Interviewer: A phenylalanine sits on a strand of our target, a Clostridium acetyltransferase, with a histidine two residues away. A 68-residue minibinder is modelled against that surface.

The target sequence is MAEIKEGNHKFYIGADEDNIKAVVTYMDSGENNIILDHTFVSPELRGKNIGQQLVKRVVDFARQHNKKIIPQCWFAEEEFVSHKEYEDVWFK

The starting binder is MSIYEIVKIIAEKIKLDKEKRLAFLNLLRSKLSGKDASFISKSMIEMIDEPEEFYNAAVAAGRRLANQ

Structure prediction before any mutation:
Amino acid sequence: MAEIKEGNHKFYIGADEDNIKAVVTYMDSGENNIILDHTFVSPELRGKNIGQQLVKRVVDFARQHNKKIIPQCWFAEEEFVSHKEYEDVWFK
Amino acid sequence: MSIYEIVKIIAEKIKLDKEKRLAFLNLLRSKLSGKDASFISKSMIEMIDEPEEFYNAAVAAGRRLANQ
């Protein structure tokens, strides 16, 4: 199983932050929100739901820290639209 | 016009030109300071192969630049 690691305003799969194979990044937006602004999954990891897992990791993080998520990349936006269970952290 | 909006305009114009995509992402990364540079890593830039992936990465870098 791929291990999702925590980095500086990101969650990623890879040897370290200089050797990333898949990543989701976010930015602080005031005290109570984060902007989910970038996802990337290397071609070798595609077809394994890695992008979905990375978005879920951000959802878990937001719940843990009482934050709402503003999805601002196409993949994250689609994930939030298709996952009703993410409504509790979705800043619309 | 913000630097974020400028980056979006440039990225849209060049997204179909592989050489320009690579050069632009490296330029954007070089403008990011300290910890912000790791958000668009060198490994990611080298692996980006689709115009859509390039655009997404460029826009994310632009957001970071606007917040510096």
């Amino acid at each position: 199983m791929a291990e999702i690691k925590e980095g500086n305003h990101k969650f990623y799969i890879g040897a370290d932050e200089d050797n990333i194979k898949a990543v989701v990044t976010y930015m602080d937006s005031g005290e109570n929100n984060i902007i989910l602004d970038h996802t990337f999954v290397s071609p070798e990891l595609r077809g394994k739901n890695i992008g979905q897992q990375l978005v879920k990791r951000v959802v878990d993080f937001a719940r843990q820290h009482n934050k709402k998520i503003i999805p601002q990349c196409w993949f994250a936006e689609e994930e939030f639209v298709s996952h009703k269970e993410y409504e509790d952290v979705w800043f619309k | 016009m913000s630097i974020y909006e400028i980056v979006k305009i440039i990225a849209e114009k060049i997204k179909l030109d592989k050489e320009k995509r690579l050069a632009f992402l490296n330029l954007l990364r070089s403008k990011l300071s300290g910890k912000d540079a790791s958000f668009i890593s060198k490994s990611m830039i080298e692996m980006i192969d689709e115009p859509e992936e390039f655009y997404n990465a460029a826009v994310a870098a632009g957001r970071r630049l606007a917040n510096q």

How should we take the answers?

Designer: Structures and outcomes alike are computed, and real binding may differ. Each mutation goes into the incumbent, the best design so far, and is compared with it.

Interviewer: The binder's Met44, in helix 3, rests against the target's His38 and Phe40. Would M44E tighten or loosen the predicted grip?

Designer: Tighten it. Glu44 still lies against both rings and adds a hydrogen bond to His38, although the binder's Lys35, Ser43 and Glu53 each lose a contact. Glutamate probably suits the spot by offering both a carbon stem and a polar tip. This becomes the incumbent.

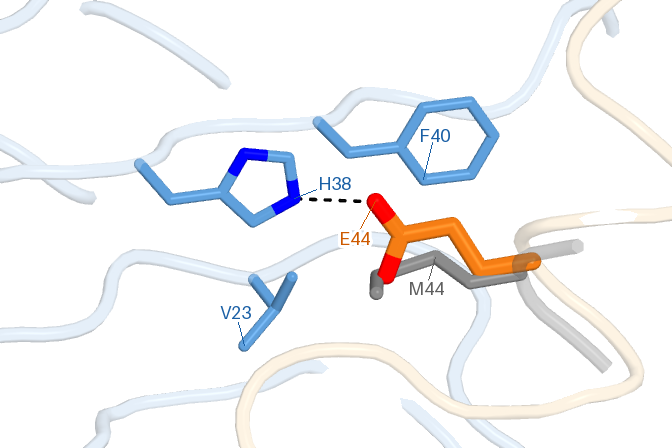
M44E beside the target's Val23, His38 and Phe40, with the old side chain gray, the new one orange and target residues blue. Only one of the repeated predictions is pictured each time, with dashes for its possible hydrogen bonds; the text counts only contacts that most of the models share.

Interviewer: Ser38, in a binder loop, now only grazes the target's Lys10. With S38D, would the modelled complex be more or less stable?

Designer: More stable, so Asp38 carries forward. It also just brushes Lys10, so the contacts don't explain the gain, though a negative charge near a lysine may help.

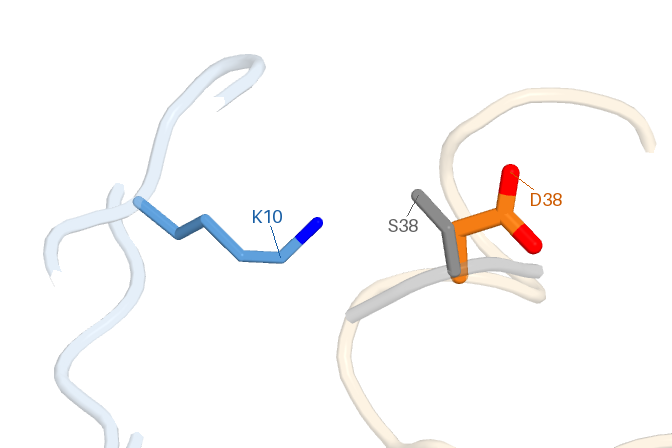
S38D with the target's Lys10.

Interviewer: The binder's Met47, in helix 3, leans on the target's Phe40. Does M47L weaken the predicted interaction?

Designer: Yes, greatly, and the incumbent stays. Leu47 still meets Phe40, so no lost contact accounts for it. A branched, less flexible side chain may fit poorly in this particular design.

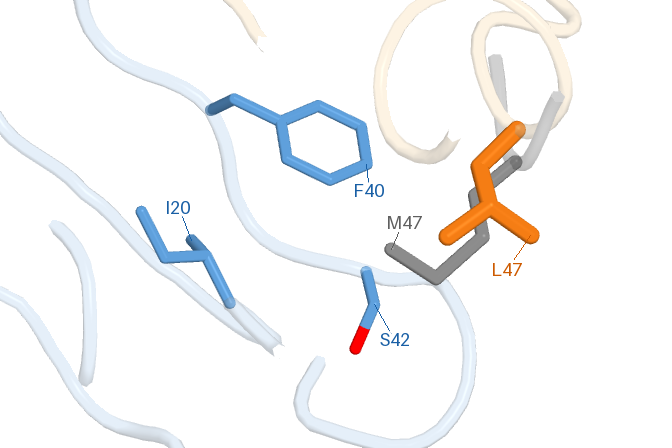
M47L with the target's Ile20, Phe40 and Ser42.

Interviewer: The binder's Glu44 hydrogen-bonds to the target's His38 and lies against it and Phe40. E44D: keep or toss?

Designer: Toss; predicted binding is far worse. The binder no longer has a reliable placement on the target. Aspartate keeps the charge but is a carbon shorter, which suggests that reach matters here.

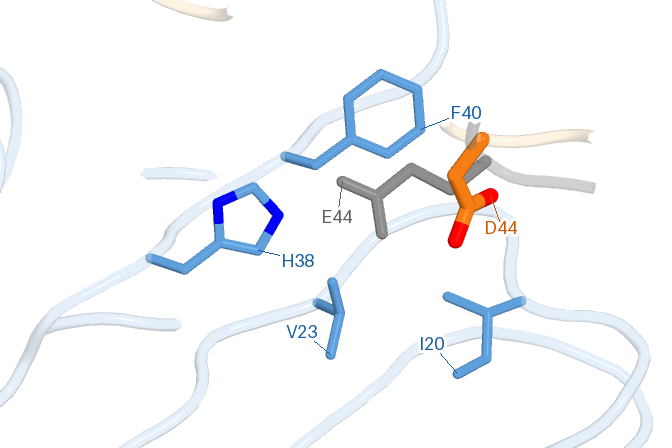
E44D with the target's Ile20, Val23, His38 and Phe40.

Interviewer: Glu53, in binder helix 4, forms a salt bridge with the target's Arg46. Judge the E53D variant: does predicted binding drop?

Designer: No, it climbs, and this is the new incumbent. Asp53 keeps the bridge and also touches Phe40, while the binder's Ala60 settles against the target's His38. The shorter acid may let helix 4 sit closer.

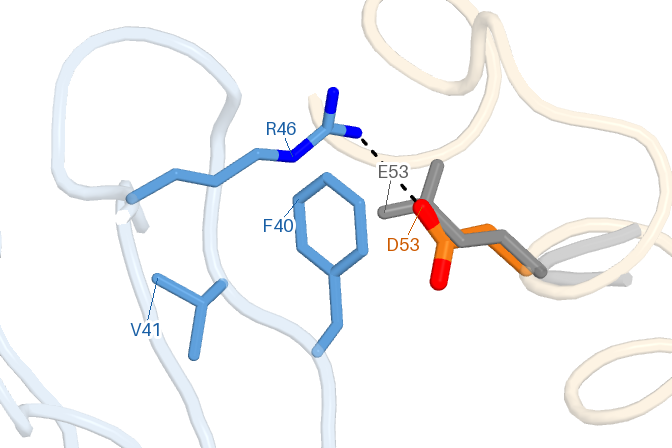
E53D with the target's Phe40, Val41 and Arg46.

Interviewer: Further along that helix, the binder's Arg63 rests on the target's Gln72. What is the expected affinity change for R63Y?

Designer: A large decrease, so Arg63 stays. Tyr63 touches the target's Met27 and Ile35 as well as Gln72, but Ala60 comes off His38. The stiff ring may push the helix out of position, and touching more residues doesn't compensate.

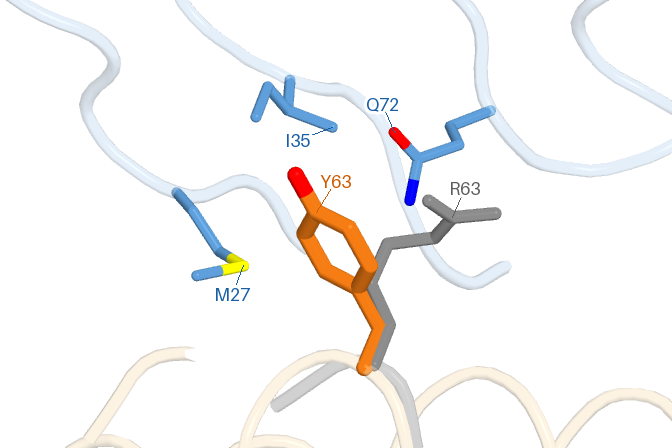
R63Y with the target's Met27, Ile35 and Gln72.

Interviewer: Back at the binder's Glu44, with its hydrogen bond and packing at the target's His38 and Phe40, would E44F tighten or loosen the modelled grip?

Designer: Loosen it severely, so Glu44 remains. No trustworthy bound arrangement emerges. An aromatic might seem a natural partner for those rings, but phenylalanine is bulky and cannot supply the hydrogen bond; either could matter.

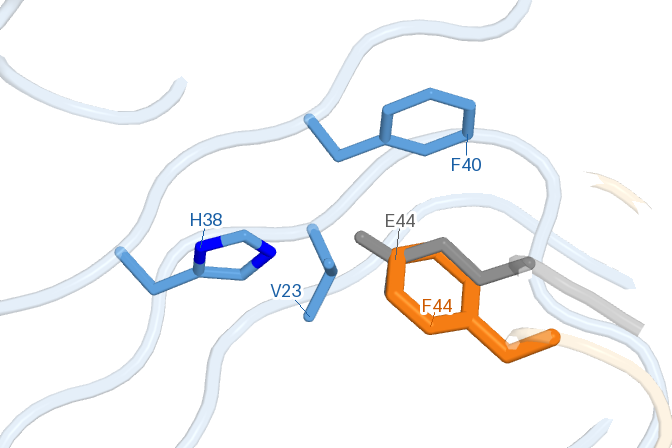
E44F with the target's Val23, His38 and Phe40.

Interviewer: Arg64, in binder helix 4, lies against the target's Met27 and forms a salt bridge with Asp37. With R64K, is the computed complex more or less stable?

Designer: Much less stable, and the incumbent stands. Lys64 retains both interactions, so the contacts leave the loss unexplained. Arginine's longer reach and flat, many-donor guanidinium group may serve better than a single amine.

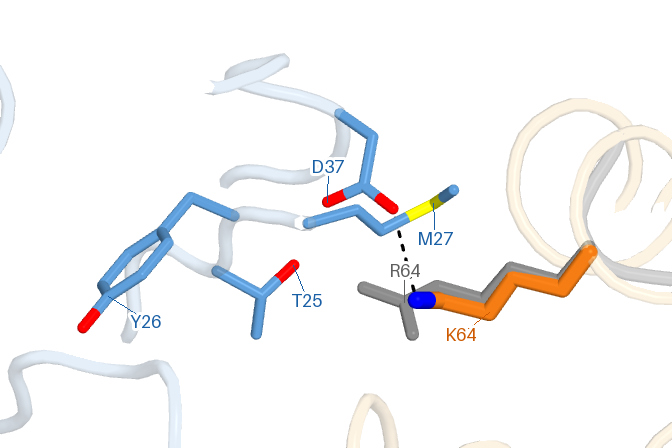
R64K with the target's Thr25, Tyr26, Met27 and Asp37.

Interviewer: E44M restores the binder's original methionine, replacing the glutamate that touches the target's Phe40 and hydrogen-bonds to His38. Does it weaken the predicted interaction?

Designer: Yes, sharply, and it is dropped. The binder's placement becomes uncertain, even though the starting design docks with methionine. Methionine has the length but lacks the carboxylate, which this incumbent appears to depend on.

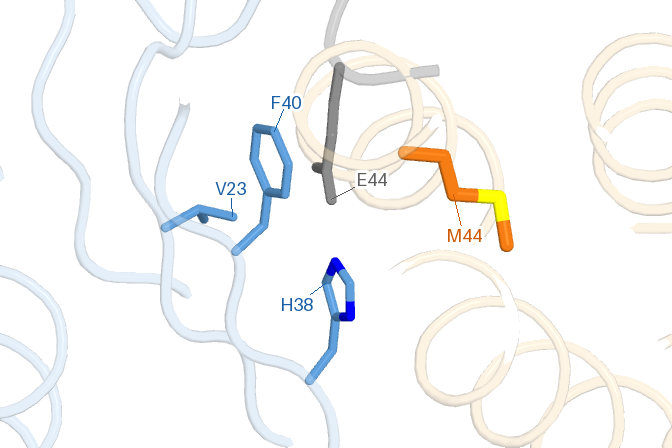
E44M laid onto the earlier design's pose, with the target's Val23, His38 and Phe40.

Interviewer: With Asp53 in the binder, its Met47 touches the target's Ser42 as well as Phe40. M47L in this setting: keep or toss?

Designer: Keep; predicted binding improves, giving a new incumbent. Leu47 holds both contacts and adds the target's Lys21. The binder's Ile40 meets His38, and its Ser43 touches Asn19 and hydrogen-bonds to the backbone of Ile20. Only E53D separates this from the earlier leucine design, so it probably shifts the binder enough for leucine to fit. A mutation's value depends on its surroundings.

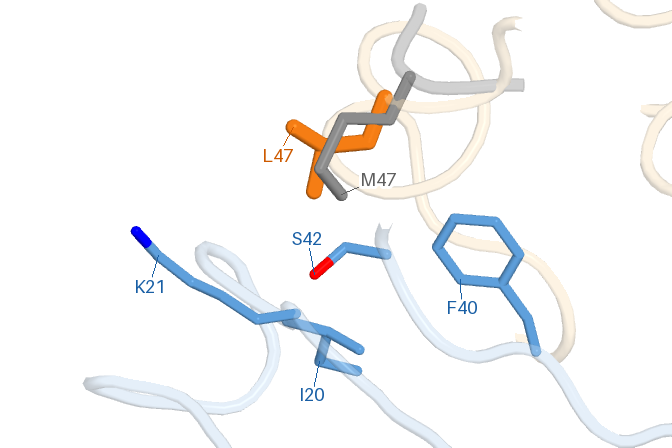
M47L with the target's Ile20, Lys21, Phe40 and Ser42.

Interviewer: The binder's Arg64 still spans the target's Met27 and Asp37. Judge R64N: does predicted binding drop?

Designer: Yes, steeply, so arginine stays. Asn64 hydrogen-bonds to Asp37 but gives up the salt bridge and Met27. The binder's Ile40 also leaves His38, and its Asp49 loses the target's Pro43 and Arg46. A short, neutral side chain seems unable to anchor this end, with effects across the interface.

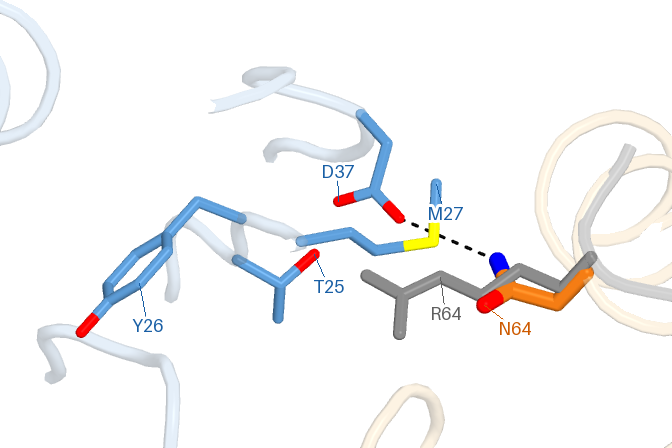
R64N with the target's Thr25, Tyr26, Met27 and Asp37.

Interviewer: Glu52, in binder helix 4, hardly reaches the target's Trp74. What affinity change is expected for E52R?

Designer: None to speak of, so the incumbent is unchanged. Arg52 does lie against Trp74, as arginine often does with aromatic rings. Since reversing the charge matters so little, the position is probably peripheral.

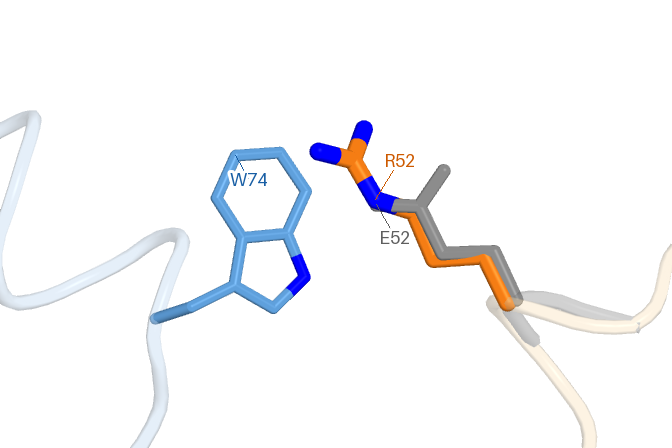
E52R with the target's Trp74.

Interviewer: Ala66, also in binder helix 4, has no consistent contact with the target. Would A66E tighten or loosen the predicted grip?

Designer: Neither, likely, and Ala66 stays. Glu66 finds no lasting partner either, so its charge presumably faces solvent.

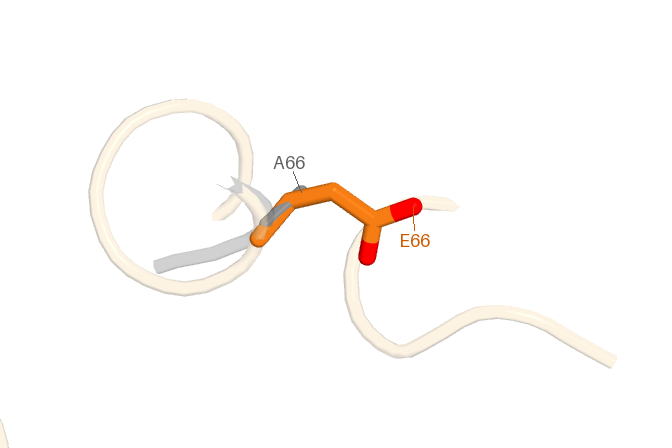
A66E, with no target residue close enough to draw.

Interviewer: Ser33, in a binder loop, likewise makes no regular contact. With S33K, would the modelled complex be more or less stable?

Designer: About equally stable, so it isn't adopted. Lys33 also stays clear of the target, and apparently has little influence from there.

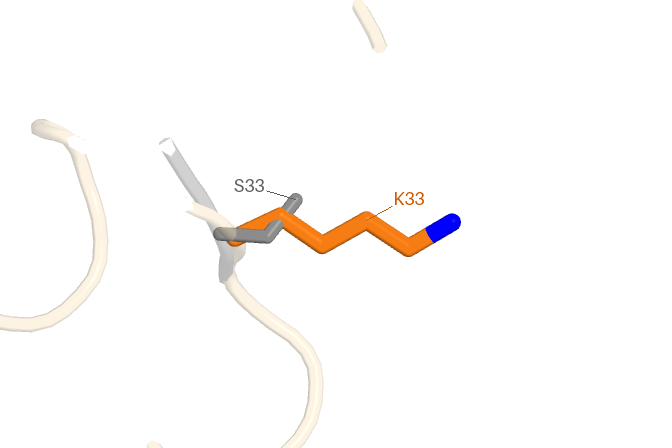
S33K, with no target residue near enough to show.

Interviewer: Ala57, in binder helix 4, just skims the target's His38. Does A57K weaken the predicted interaction?

Designer: No, it is essentially unaffected, and the incumbent holds. Lys57 lies against His38, while the binder's Ile40 and Glu44 lose their contacts with that residue, hydrogen bond included. The binder's Asp38 gains a hydrogen bond to the target's Asn8 and a salt bridge to Lys10, but nears the like-charged Glu17. The gains and losses seem to cancel, which suggests Glu44's hydrogen bond can be traded for other contacts.

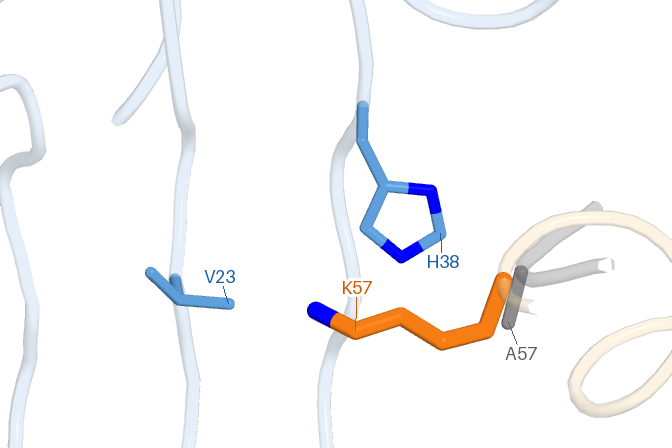
A57K with the target's Val23 and His38.

Interviewer: A turn further on, the binder's Ala60 sits against the target's His38. A60H: keep or toss?

Designer: Toss; predicted binding worsens greatly. His60 touches the target's Asp37, His38 and Cys73 and hydrogen-bonds to the Asp37 backbone, and the binder's Ser43 gains a bond to the Asp18 backbone. But the binder's Phe39 leaves Thr25, and its Ile40 and Glu44 stop packing against His38. The larger ring probably acts as a wedge where alanine allows a close fit.

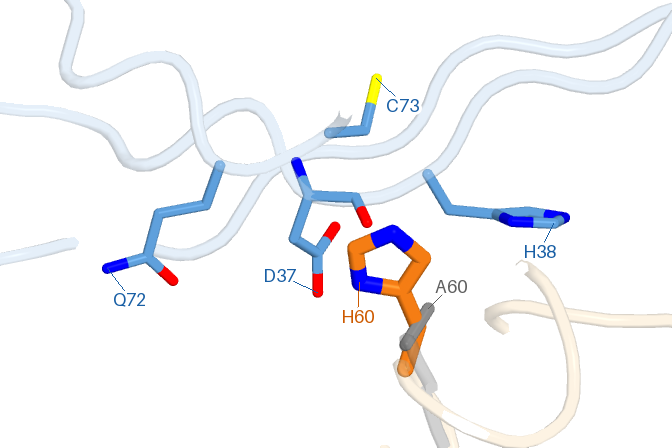
A60H with the target's Asp37, His38, Gln72 and Cys73.

Interviewer: Consider again the binder's Arg64, resting on the target's Met27 and paired with Asp37. Judge R64Q: does predicted binding drop?

Designer: Yes, a long way, and Arg64 is retained. Gln64 keeps Met27 but offers Asp37 only a neutral hydrogen bond. The binder's Phe39 and Arg63 pick up contacts with Asp37, while its Asp38 loses a backbone hydrogen bond to Lys10. Taken with lysine and asparagine, this suggests the site wants arginine's charge and shape together.

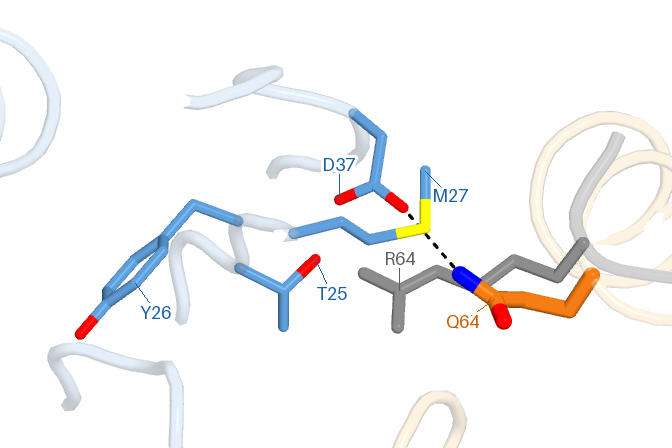
R64Q with the target's Thr25, Tyr26, Met27 and Asp37.

Interviewer: Ser41, in the binder loop before helix 3, lightly brushes the target's Glu17 and Ile20. What is the expected affinity change for S41Q?

Designer: A large decrease, so Ser41 stays. Gln41 merely grazes His38, and its neighbors let go: the binder's Asp38 loses its backbone bond to Lys10, Phe39 leaves Thr25, and Ile40 leaves His38. The small serine may matter chiefly by letting this loop sit properly.

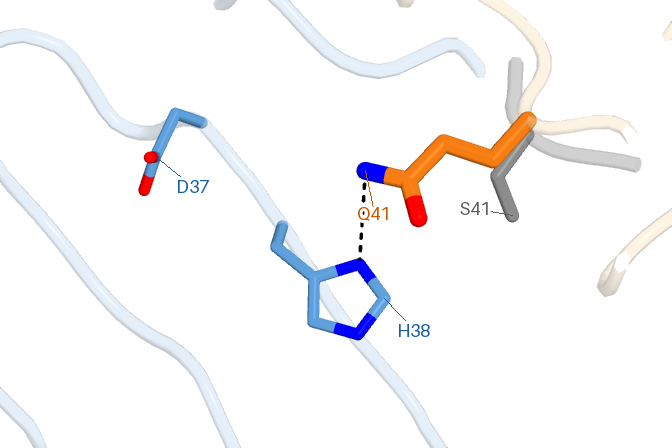
S41Q with the target's Asp37 and His38, the old binder laid onto the new pose.

Interviewer: In the incumbent, the binder's Glu44 still hydrogen-bonds to the target's His38 and lies against it and Phe40. Would E44I tighten or loosen the predicted grip?

Designer: Loosen it drastically, so glutamate stays. The variant finds no dependable docking position. Isoleucine is nonpolar and branches near the backbone, so it probably lacks both the reach and the chemistry that suit this spot.

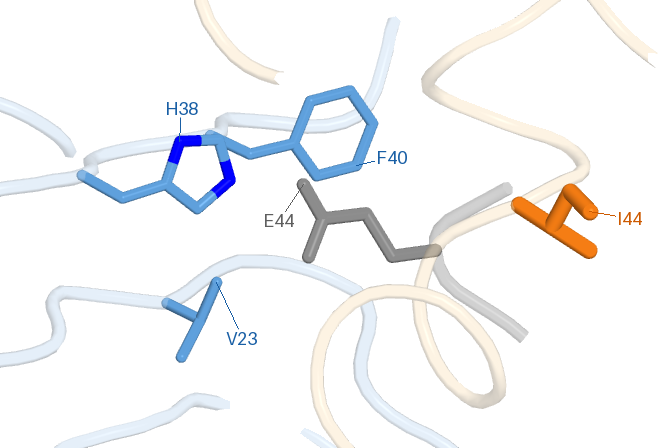
E44I laid onto the earlier design's pose, with the target's Val23, His38 and Phe40.

Interviewer: Which design comes out best overall?

Designer: The one carrying S38D, M44E, M47L and E53D. It is predicted to bind far better than the starting design, and its interface is modelled with confidence.

Its sequence is MSIYEIVKIIAEKIKLDKEKRLAFLNLLRSKLSGKDADFISKSEIELIDEPEDFYNAAVAAGRRLANQ

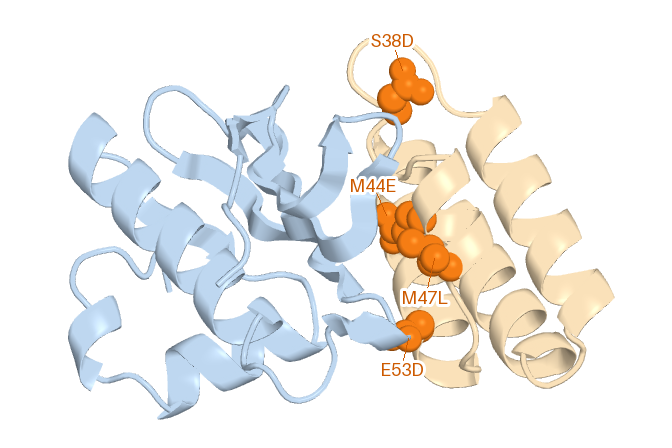
The whole final complex, with the target pale blue, the binder pale orange and side chains that differ from the start as orange spheres.

Interviewer: So what does this target want from a binder?

Designer: The predictions favor close coverage of the target's His38 and Phe40, with complementary charges on either side. Binder position 44 touches both rings and favors glutamate, which combines length with a polar tip. The binder's Phe39, Ile40 and Ala60 gather around His38, while Leu47, Ile48 and Asp53 cover Phe40. Leucine at 47 is favored only once Asp53 is present.

On one side, the binder's Asp49, Glu50 and Asp53 pair with the target's Arg46. On the other, its Arg64 engages Asp37 and Met27, and Arg63 meets Gln72. Aspartate is also favored at binder position 38, near the target's Lys10, whereas the changes tried at 33, 52, 57 and 66 make little difference.

The predictions argue against shorter or nonpolar residues at binder position 44, lysine or amides at 64, tyrosine at 63, and extra bulk at 41 or 60. Above all, they disfavor adding local contacts at the expense of the fit around them.